# Fitting a minibinder to a strand edge of FhaB/FipA

An exposed β-strand edge poses a double chemical problem. Its backbone amides and carbonyls give up water only if offered new hydrogen bonds, while the nonpolar side chains beside it need a cover of matching shape. Here that edge belongs to the FHA domain-containing protein FhaB/FipA from Brevibacterium, and the binder is a 70-residue miniprotein. Nothing is measured in the lab: all structures are computed, and each effect is judged from how a model rates the interface.

Target sequence: PPGRAAPQHAPPPRAAPPQQQAPPVPRALHLTSGALAGMVIPLGAGPITLGRAGGNTVVLEDDFASGHHARIVPDSGRWYVEDLGSTNGTFINGQRLHSPVEMRIGTPVTIGHTTLELRP

Starting binder: SRAERERLRRARIFFENALRVARGRPEGEYFEWSFRDGDYLYVVRGPVSPEFFAEAERQLREVERELRAA

Structure prediction before any mutation:
Amino acid sequence: PPGRAAPQHAPPPRAAPPQQQAPPVPRALHLTSGALAGMVIPLGAGPITLGRAGGNTVVLEDDFASGHHARIVPDSGRWYVEDLGSTNGTFINGQRLHSPVEMRIGTPVTIGHTTLELRP
Amino acid sequence: SRAERERLRRARIFFENALRVARGRPEGEYFEWSFRDGDYLYVVRGPVSPEFFAEAERQLREVERELRAA
Repeated sequence: PPGRAAPQHAPPPRAAPPQQQAPPVPRALHLTSGALAGMVIPLGAGPITLGRAGGNTVVLEDDFASGHHARIVPDSGRWYVEDLGSTNGTFINGQRLHSPVEMRIGTPVTIGHTTLELRP
Repeated sequence: SRAERERLRRARIFFENALRVARGRPEGEYFEWSFRDGDYLYVVRGPVSPEFFAEAERQLREVERELRAA
């Protein structure tokens, strides 16, 4: 059988191992709580606006969100969340935003009863 | 049933959201939004085109029809 040969160097790789990592790049916005939990929006070149009003990129089904609540904006390969003067605030890791803050992968952002995060 | 009605209502919201956003995209741009709701997976995808909208609108109409029957 072909498998009898002694390994001369290393066994064949089982999978491509991740030897040197570039940091993971956010690729999608995931809604993780609220009525639309499970929704996945790919990140593109432009901002994503969120709120109850029909002009937003993501129209939230959330009575505690403002009409134009927040936006998520790309800048230099990073993504930032900014509150747009909402009544109830926008929160990252439980802290109310007062200025734009970078969204890192996996960090929850809360708008009303809707939670969202970036994922690879 | 109540659970079926609630599921269909969420699906309707997803398709309405996706269609609204897709209508603002240039023709030919690839669009793909998805929504996993338990065992159900809803997807609107493809290059934006009249055929894309016809199919996505058909899916929304089917959800609306099922919702009325549920």

In the starting model, the binder's first strand pairs with the target's edge, with backbone hydrogen bonds from binder S34 to target V40 and from binder R36 to target G38. Binder W33 and F35 lie over target M39. Alongside, the binder's first helix presents I13, F14, N17, R20 and V21 to M39 and the neighbouring target loops. This design is the current lead until a variant outranks it.

## Trial 1: S34Y

The binder replacement S34Y ranks worse than the current lead. S34 pairs with target V40 through its backbone, which tyrosine could do in principle, so the difficulty may lie in accommodating a large ring. The variant has no reliable pose in which to check this.

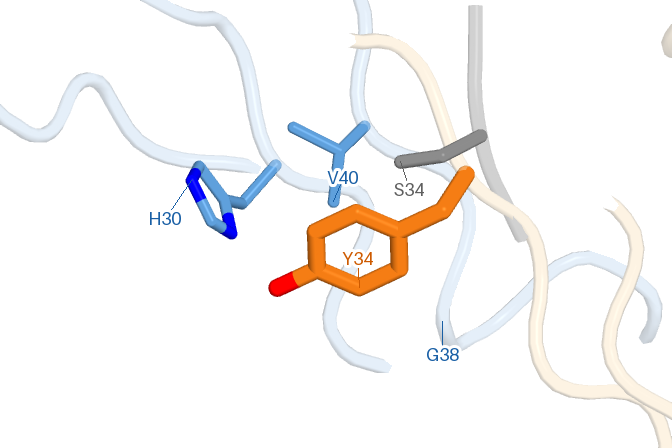
Binder S34Y near target H30, G38 and V40, with the old side chain in gray, the new one in orange and target residues in blue. Each close-up shows one of several predicted models, with close polar atoms joined by dashes; the description keeps to bonds found in a majority of the models.

## Trial 2: F35R

F35R is predicted to diminish binding. In the current lead, the binder's phenyl ring rests on target G38 and M39, where glycine leaves a flat stretch of backbone open. The variant's placement is uncertain, but a flexible, charged arginine is plausibly a poor cover for that surface.

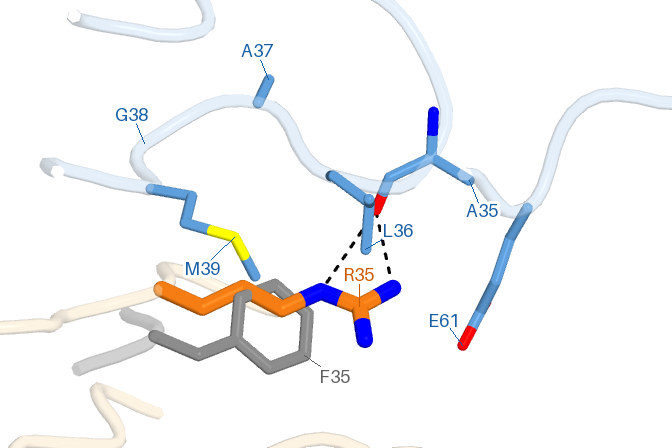
Binder F35R with target L36, G38, M39 and E61.

## Trial 3: R9K

With R9K, predicted binding is essentially unchanged, and the current lead stays. Binder R9, on the first helix, has no persistent contact with the target, and lysine preserves its charge. A neutral result fits, although the variant cannot be placed with confidence.

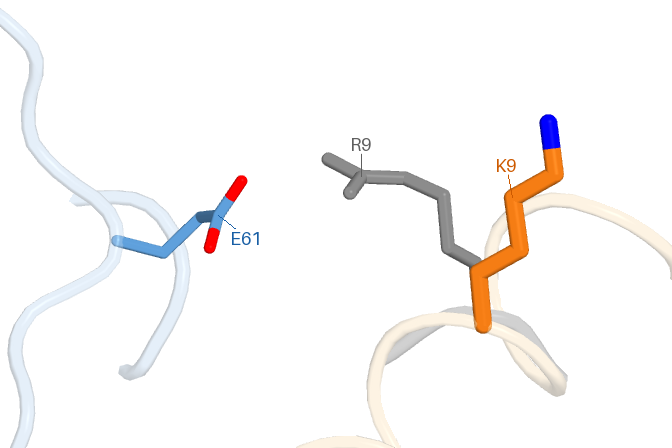
Binder R9K and target E61.

## Trial 4: R10Q/I13V

R10Q/I13V comes out behind in the prediction. Binder R10 only grazes target A35, whereas binder I13 sits against target L36 and E61. Valine is a carbon shorter and may loosen that fit, but the pose is unresolved and the simultaneous loss of arginine's charge could also matter.

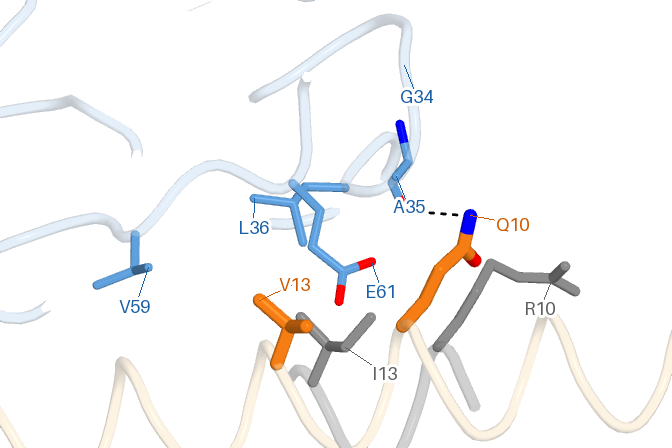
Binder R10Q/I13V near target A35, L36, V59 and E61.

## Trial 5: V21I/E32I

The pair V21I/E32I is predicted to destabilize the complex. In the current lead, binder V21 meets target T57, and binder E32 just brushes target P42 from the strand. Both replacements add nonpolar surface, yet no dependable pose emerges, and the contacts do not say which is responsible.

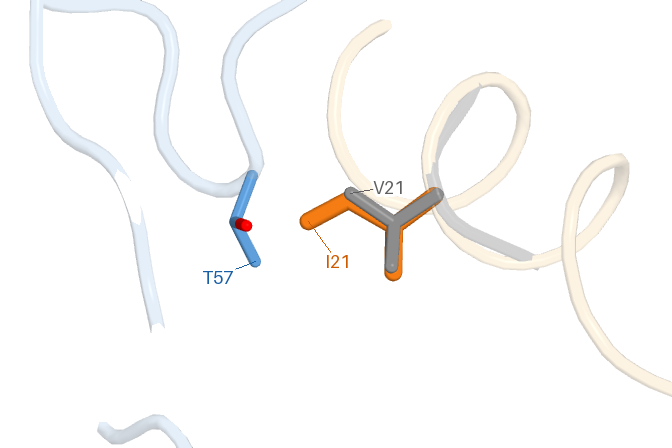
Binder V21I beside target T57, with the variant laid onto the earlier design's pose.

## Trial 6: F35Y

F35Y ranks about level with the current lead and is not adopted. Tyrosine retains the ring that the binder lays over target G38 and M39. The new contacts are uncertain, but the contrast with arginine suggests that a flat aromatic face matters and an added hydroxyl is tolerable.

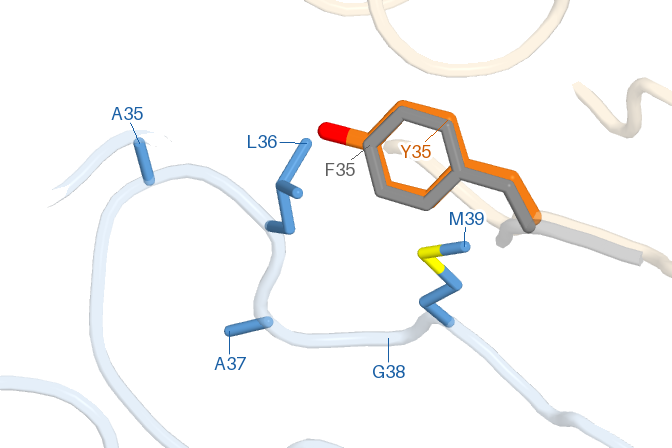
Binder F35Y near target L36, G38 and M39, with the variant laid onto the earlier design's pose.

## Trial 7: F35T

Predicted binding is reduced by F35T. Threonine generally suits a β-strand, but it is probably too short to span target G38 and M39 as the binder's phenylalanine does. Though no trustworthy pose supports the inference, strand preference seems insufficient here without a ring.

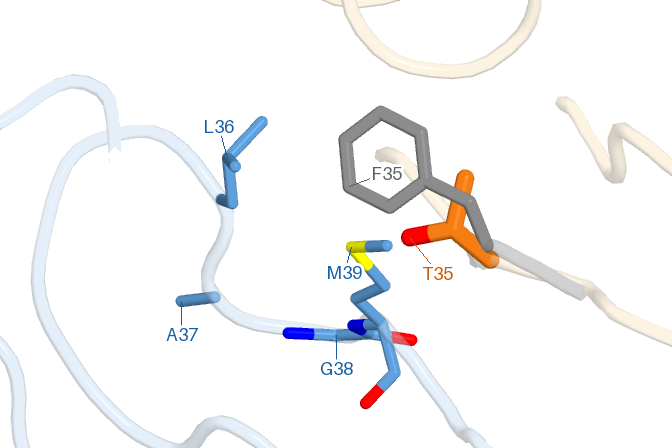
Binder F35T near target L36, G38 and M39, with the variant laid onto the earlier design's pose.

## Trial 8: R10W/S34E

R10W/S34E ranks worse. It puts a bulky indole where the binder helix hardly reaches target A35, and a negative charge on the binder residue paired with target V40. With the arrangement in doubt, the loss cannot be assigned to either.

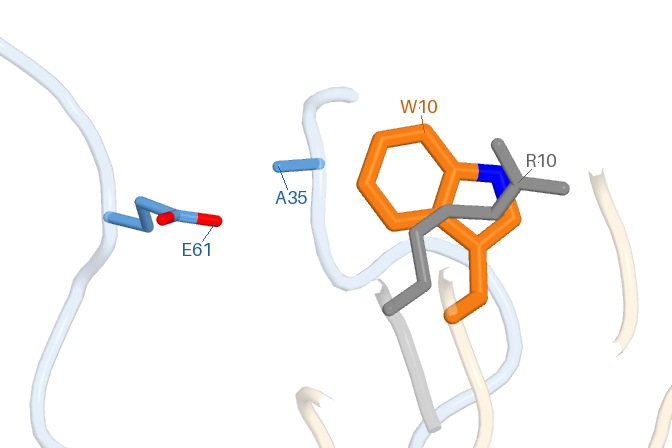
Binder R10W with target A35 and E61.

## Trial 9: R36K

R36K leaves predicted binding about where it was, so the current lead stands. Binder K36 keeps the backbone hydrogen bond to target G38, as expected for a bond that does not involve the side chain. The pose shifts and binder F35 gains contact with target L36, without an evident benefit.

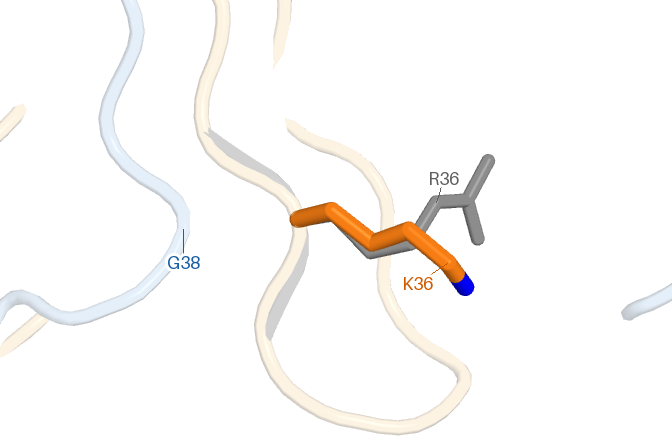
Binder R36K and target G38, with the old binder laid onto the new pose.

## Trial 10: N17I

The helix replacement N17I is predicted to weaken binding. Binder N17 lies against target M39 and V59 and hydrogen-bonds to the V59 backbone. Isoleucine's side chain cannot make such a bond and could strand a polar group without a partner. That is a likely cost, though the variant has no settled pose.

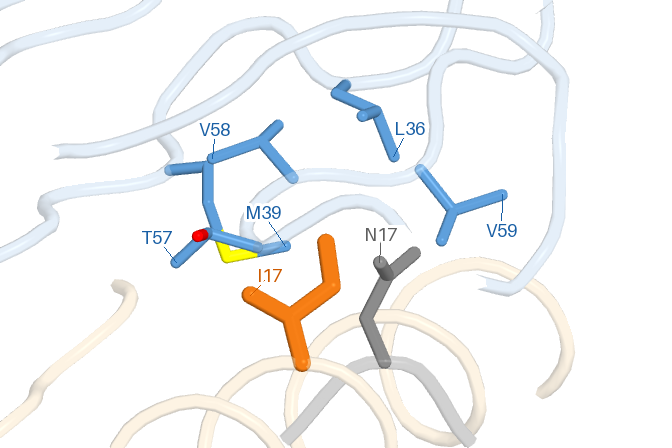
Binder N17I among target L36, M39, T57, V58 and V59.

## Trial 11: N17Y/F35V

N17Y/F35V falls behind in the prediction, with no credible placement. The binder loses both the small amide that bonds to target V59 and the ring covering target G38 and M39. The result agrees with the single replacements at these positions but does not apportion the loss.

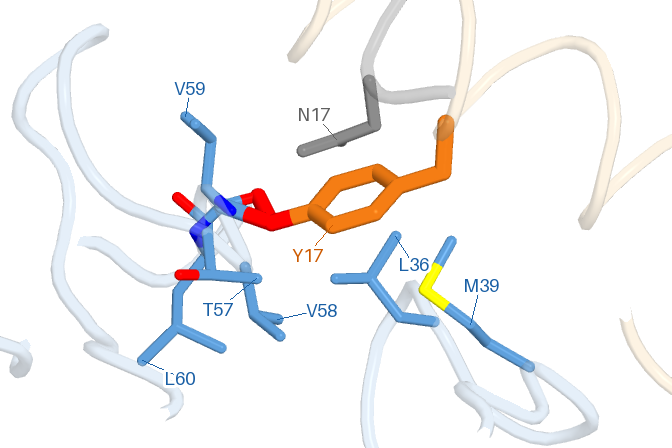
Binder N17Y surrounded by target L36, M39, T57, V58, V59 and L60.

## Trial 12: R20M/S34F

For R20M/S34F, the prediction is a less stable complex. Binder R20 reaches target G54 and V59, and methionine keeps much of its length without the polar tip. Phenylalanine at binder position 34 resembles the unfavorable tyrosine of trial 1 and might suffice to explain the drop, but the pose is too uncertain to tell.

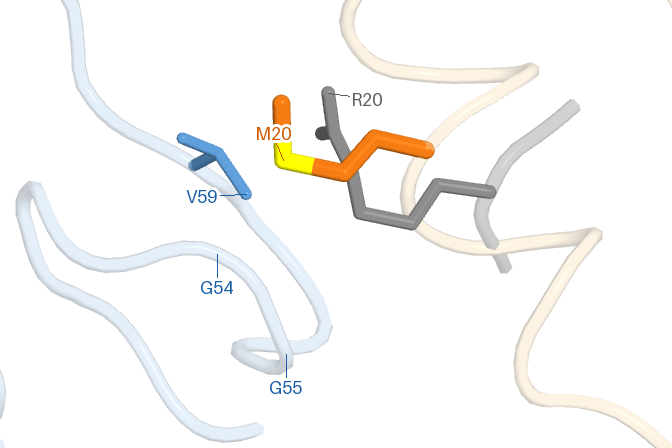
Binder R20M near target G54, G55 and V59.

## Trial 13: R36Q

R36Q is predicted to boost binding, and the variant becomes the current lead. Binder Q36 holds the same backbone bond to target G38. The differences appear elsewhere: binder R20 leaves target V59 and hydrogen-bonds to the backbones of target N56 and T57, while binder F35 gains target L36.

Lysine also brought that L36 contact without ranking better, so it is unlikely to be the whole explanation. Removing the positive charge may let the binder settle more favorably, although the contacts at position 36 do not show why.

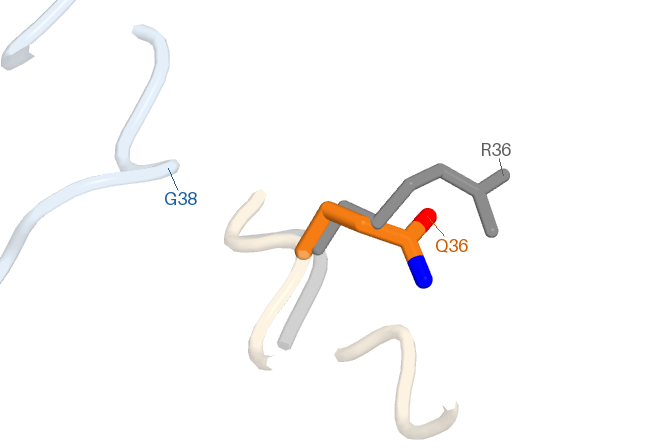
Binder R36Q and target G38.

## Trial 14: R9K/W33M

Added to R36Q, R9K/W33M ranks far better and is carried forward as the current lead. Binder position 9 still makes no lasting contact. Binder W33 had covered target M39, I41, P42 and T57, and M33 keeps all but T57.

The helix contacts rearrange as well. Binder V21 now reaches target I41, and binder R20 lies on target T57 and V59, giving up its bond to N56. Binder N17 no longer presses on target M39 or V59.

A slim, flexible methionine may follow this nonpolar patch while leaving the helix room that a rigid indole denies it. Since R9K was neutral in trial 3, W33M is the likelier cause, but it is never tested alone.

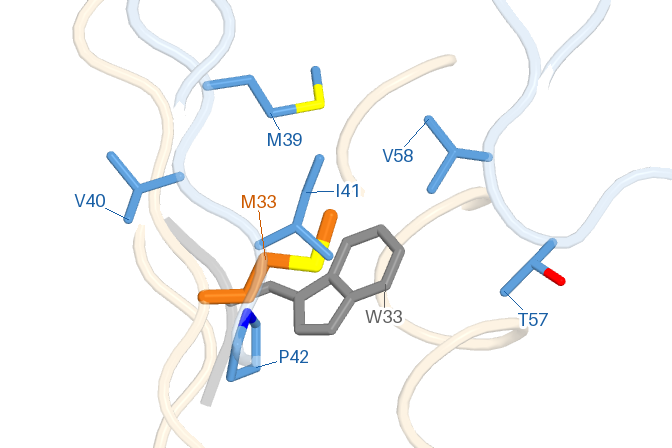
Binder W33M with target M39, I41, P42 and T57.

## Trial 15: V21I/F35Y

V21I/F35Y makes no clear difference to predicted binding, and the current lead is retained. Binder Y35 covers target L36, G38 and M39 just as phenylalanine does, while binder I21 touches target T57 in place of I41. Binder N17 regains packing on target V59 as binder R20 loses it, and binder R25 slips off target P42. These exchanges appear to balance out.

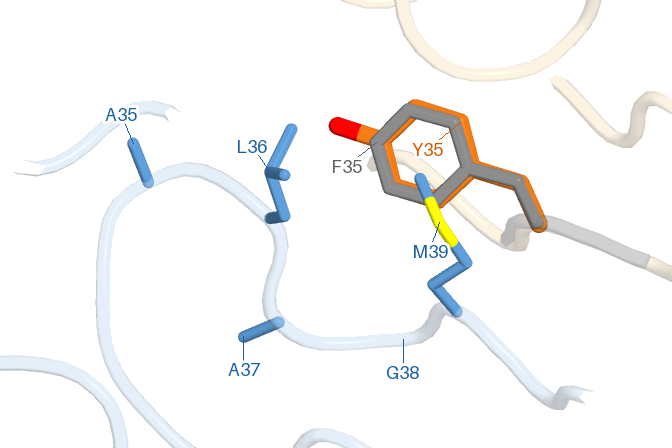
Binder F35Y with target L36, G38 and M39.

## Trial 16: R20F/Q36E

R20F/Q36E comes out roughly even in the prediction and is not taken up. Binder F20 rests on target N56 and T57, where arginine met T57 and V59, and binder N17 picks up packing on V59. Binder E36 preserves the backbone bond to target G38. Neither arginine at 20 nor a neutral residue at 36 seems essential in this background, though opposing effects could cancel.

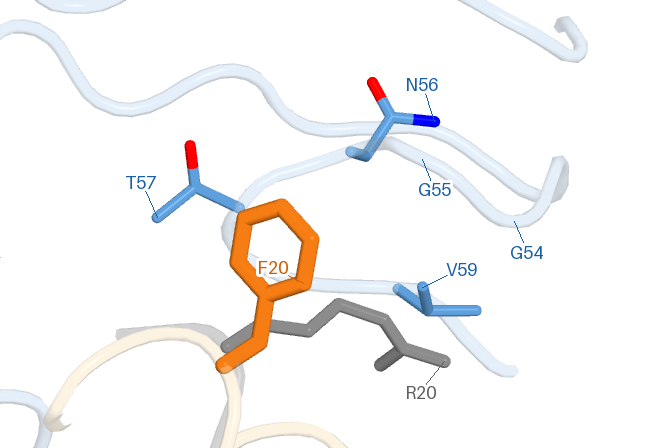
Binder R20F near target G54, N56, T57 and V59.

## The resulting design

The best design overall is R9K/W33M/R36Q, from trial 14. It ranks far better than the start, and its interface is predicted with confidence.

Final binder: SRAERERLKRARIFFENALRVARGRPEGEYFEMSFQDGDYLYVVRGPVSPEFFAEAERQLREVERELRAA

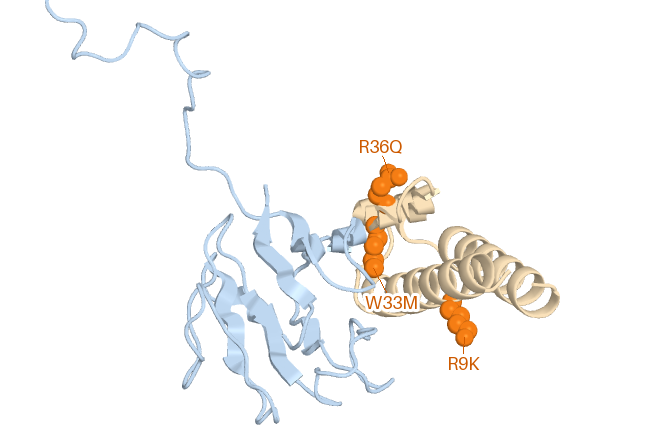
The whole final complex, with the target in pale blue, the binder in pale orange and side chains that differ from the start as orange spheres.

## What this target wants from a binder

The predictions favor a strand paired with target G38 and V40, with nonpolar side chains covering the adjacent surface. Binder position 35 does best with phenylalanine or tyrosine over target L36, G38 and M39. Methionine at binder position 33, against target M39, I41 and P42, belongs to the variant with the largest predicted gain. At the pairing positions, the models favor keeping serine at 34 and prefer glutamine to arginine or lysine at 36, with glutamate tolerated alongside R20F.

On the binder helix, the predictions support keeping N17, whose small amide suits the backbone of target V59. Binder I13 and F14 cover target L36 and M39 respectively, and binder R25 and F31 meet target P42, though none is tested singly. Binder positions 20 and 21 appear more permissive in the final background, accepting phenylalanine and isoleucine in paired replacements.

The choices to avoid, on these predictions, are a short or charged side chain at binder position 35, a large ring at 34, and a nonpolar replacement for the asparagine at 17.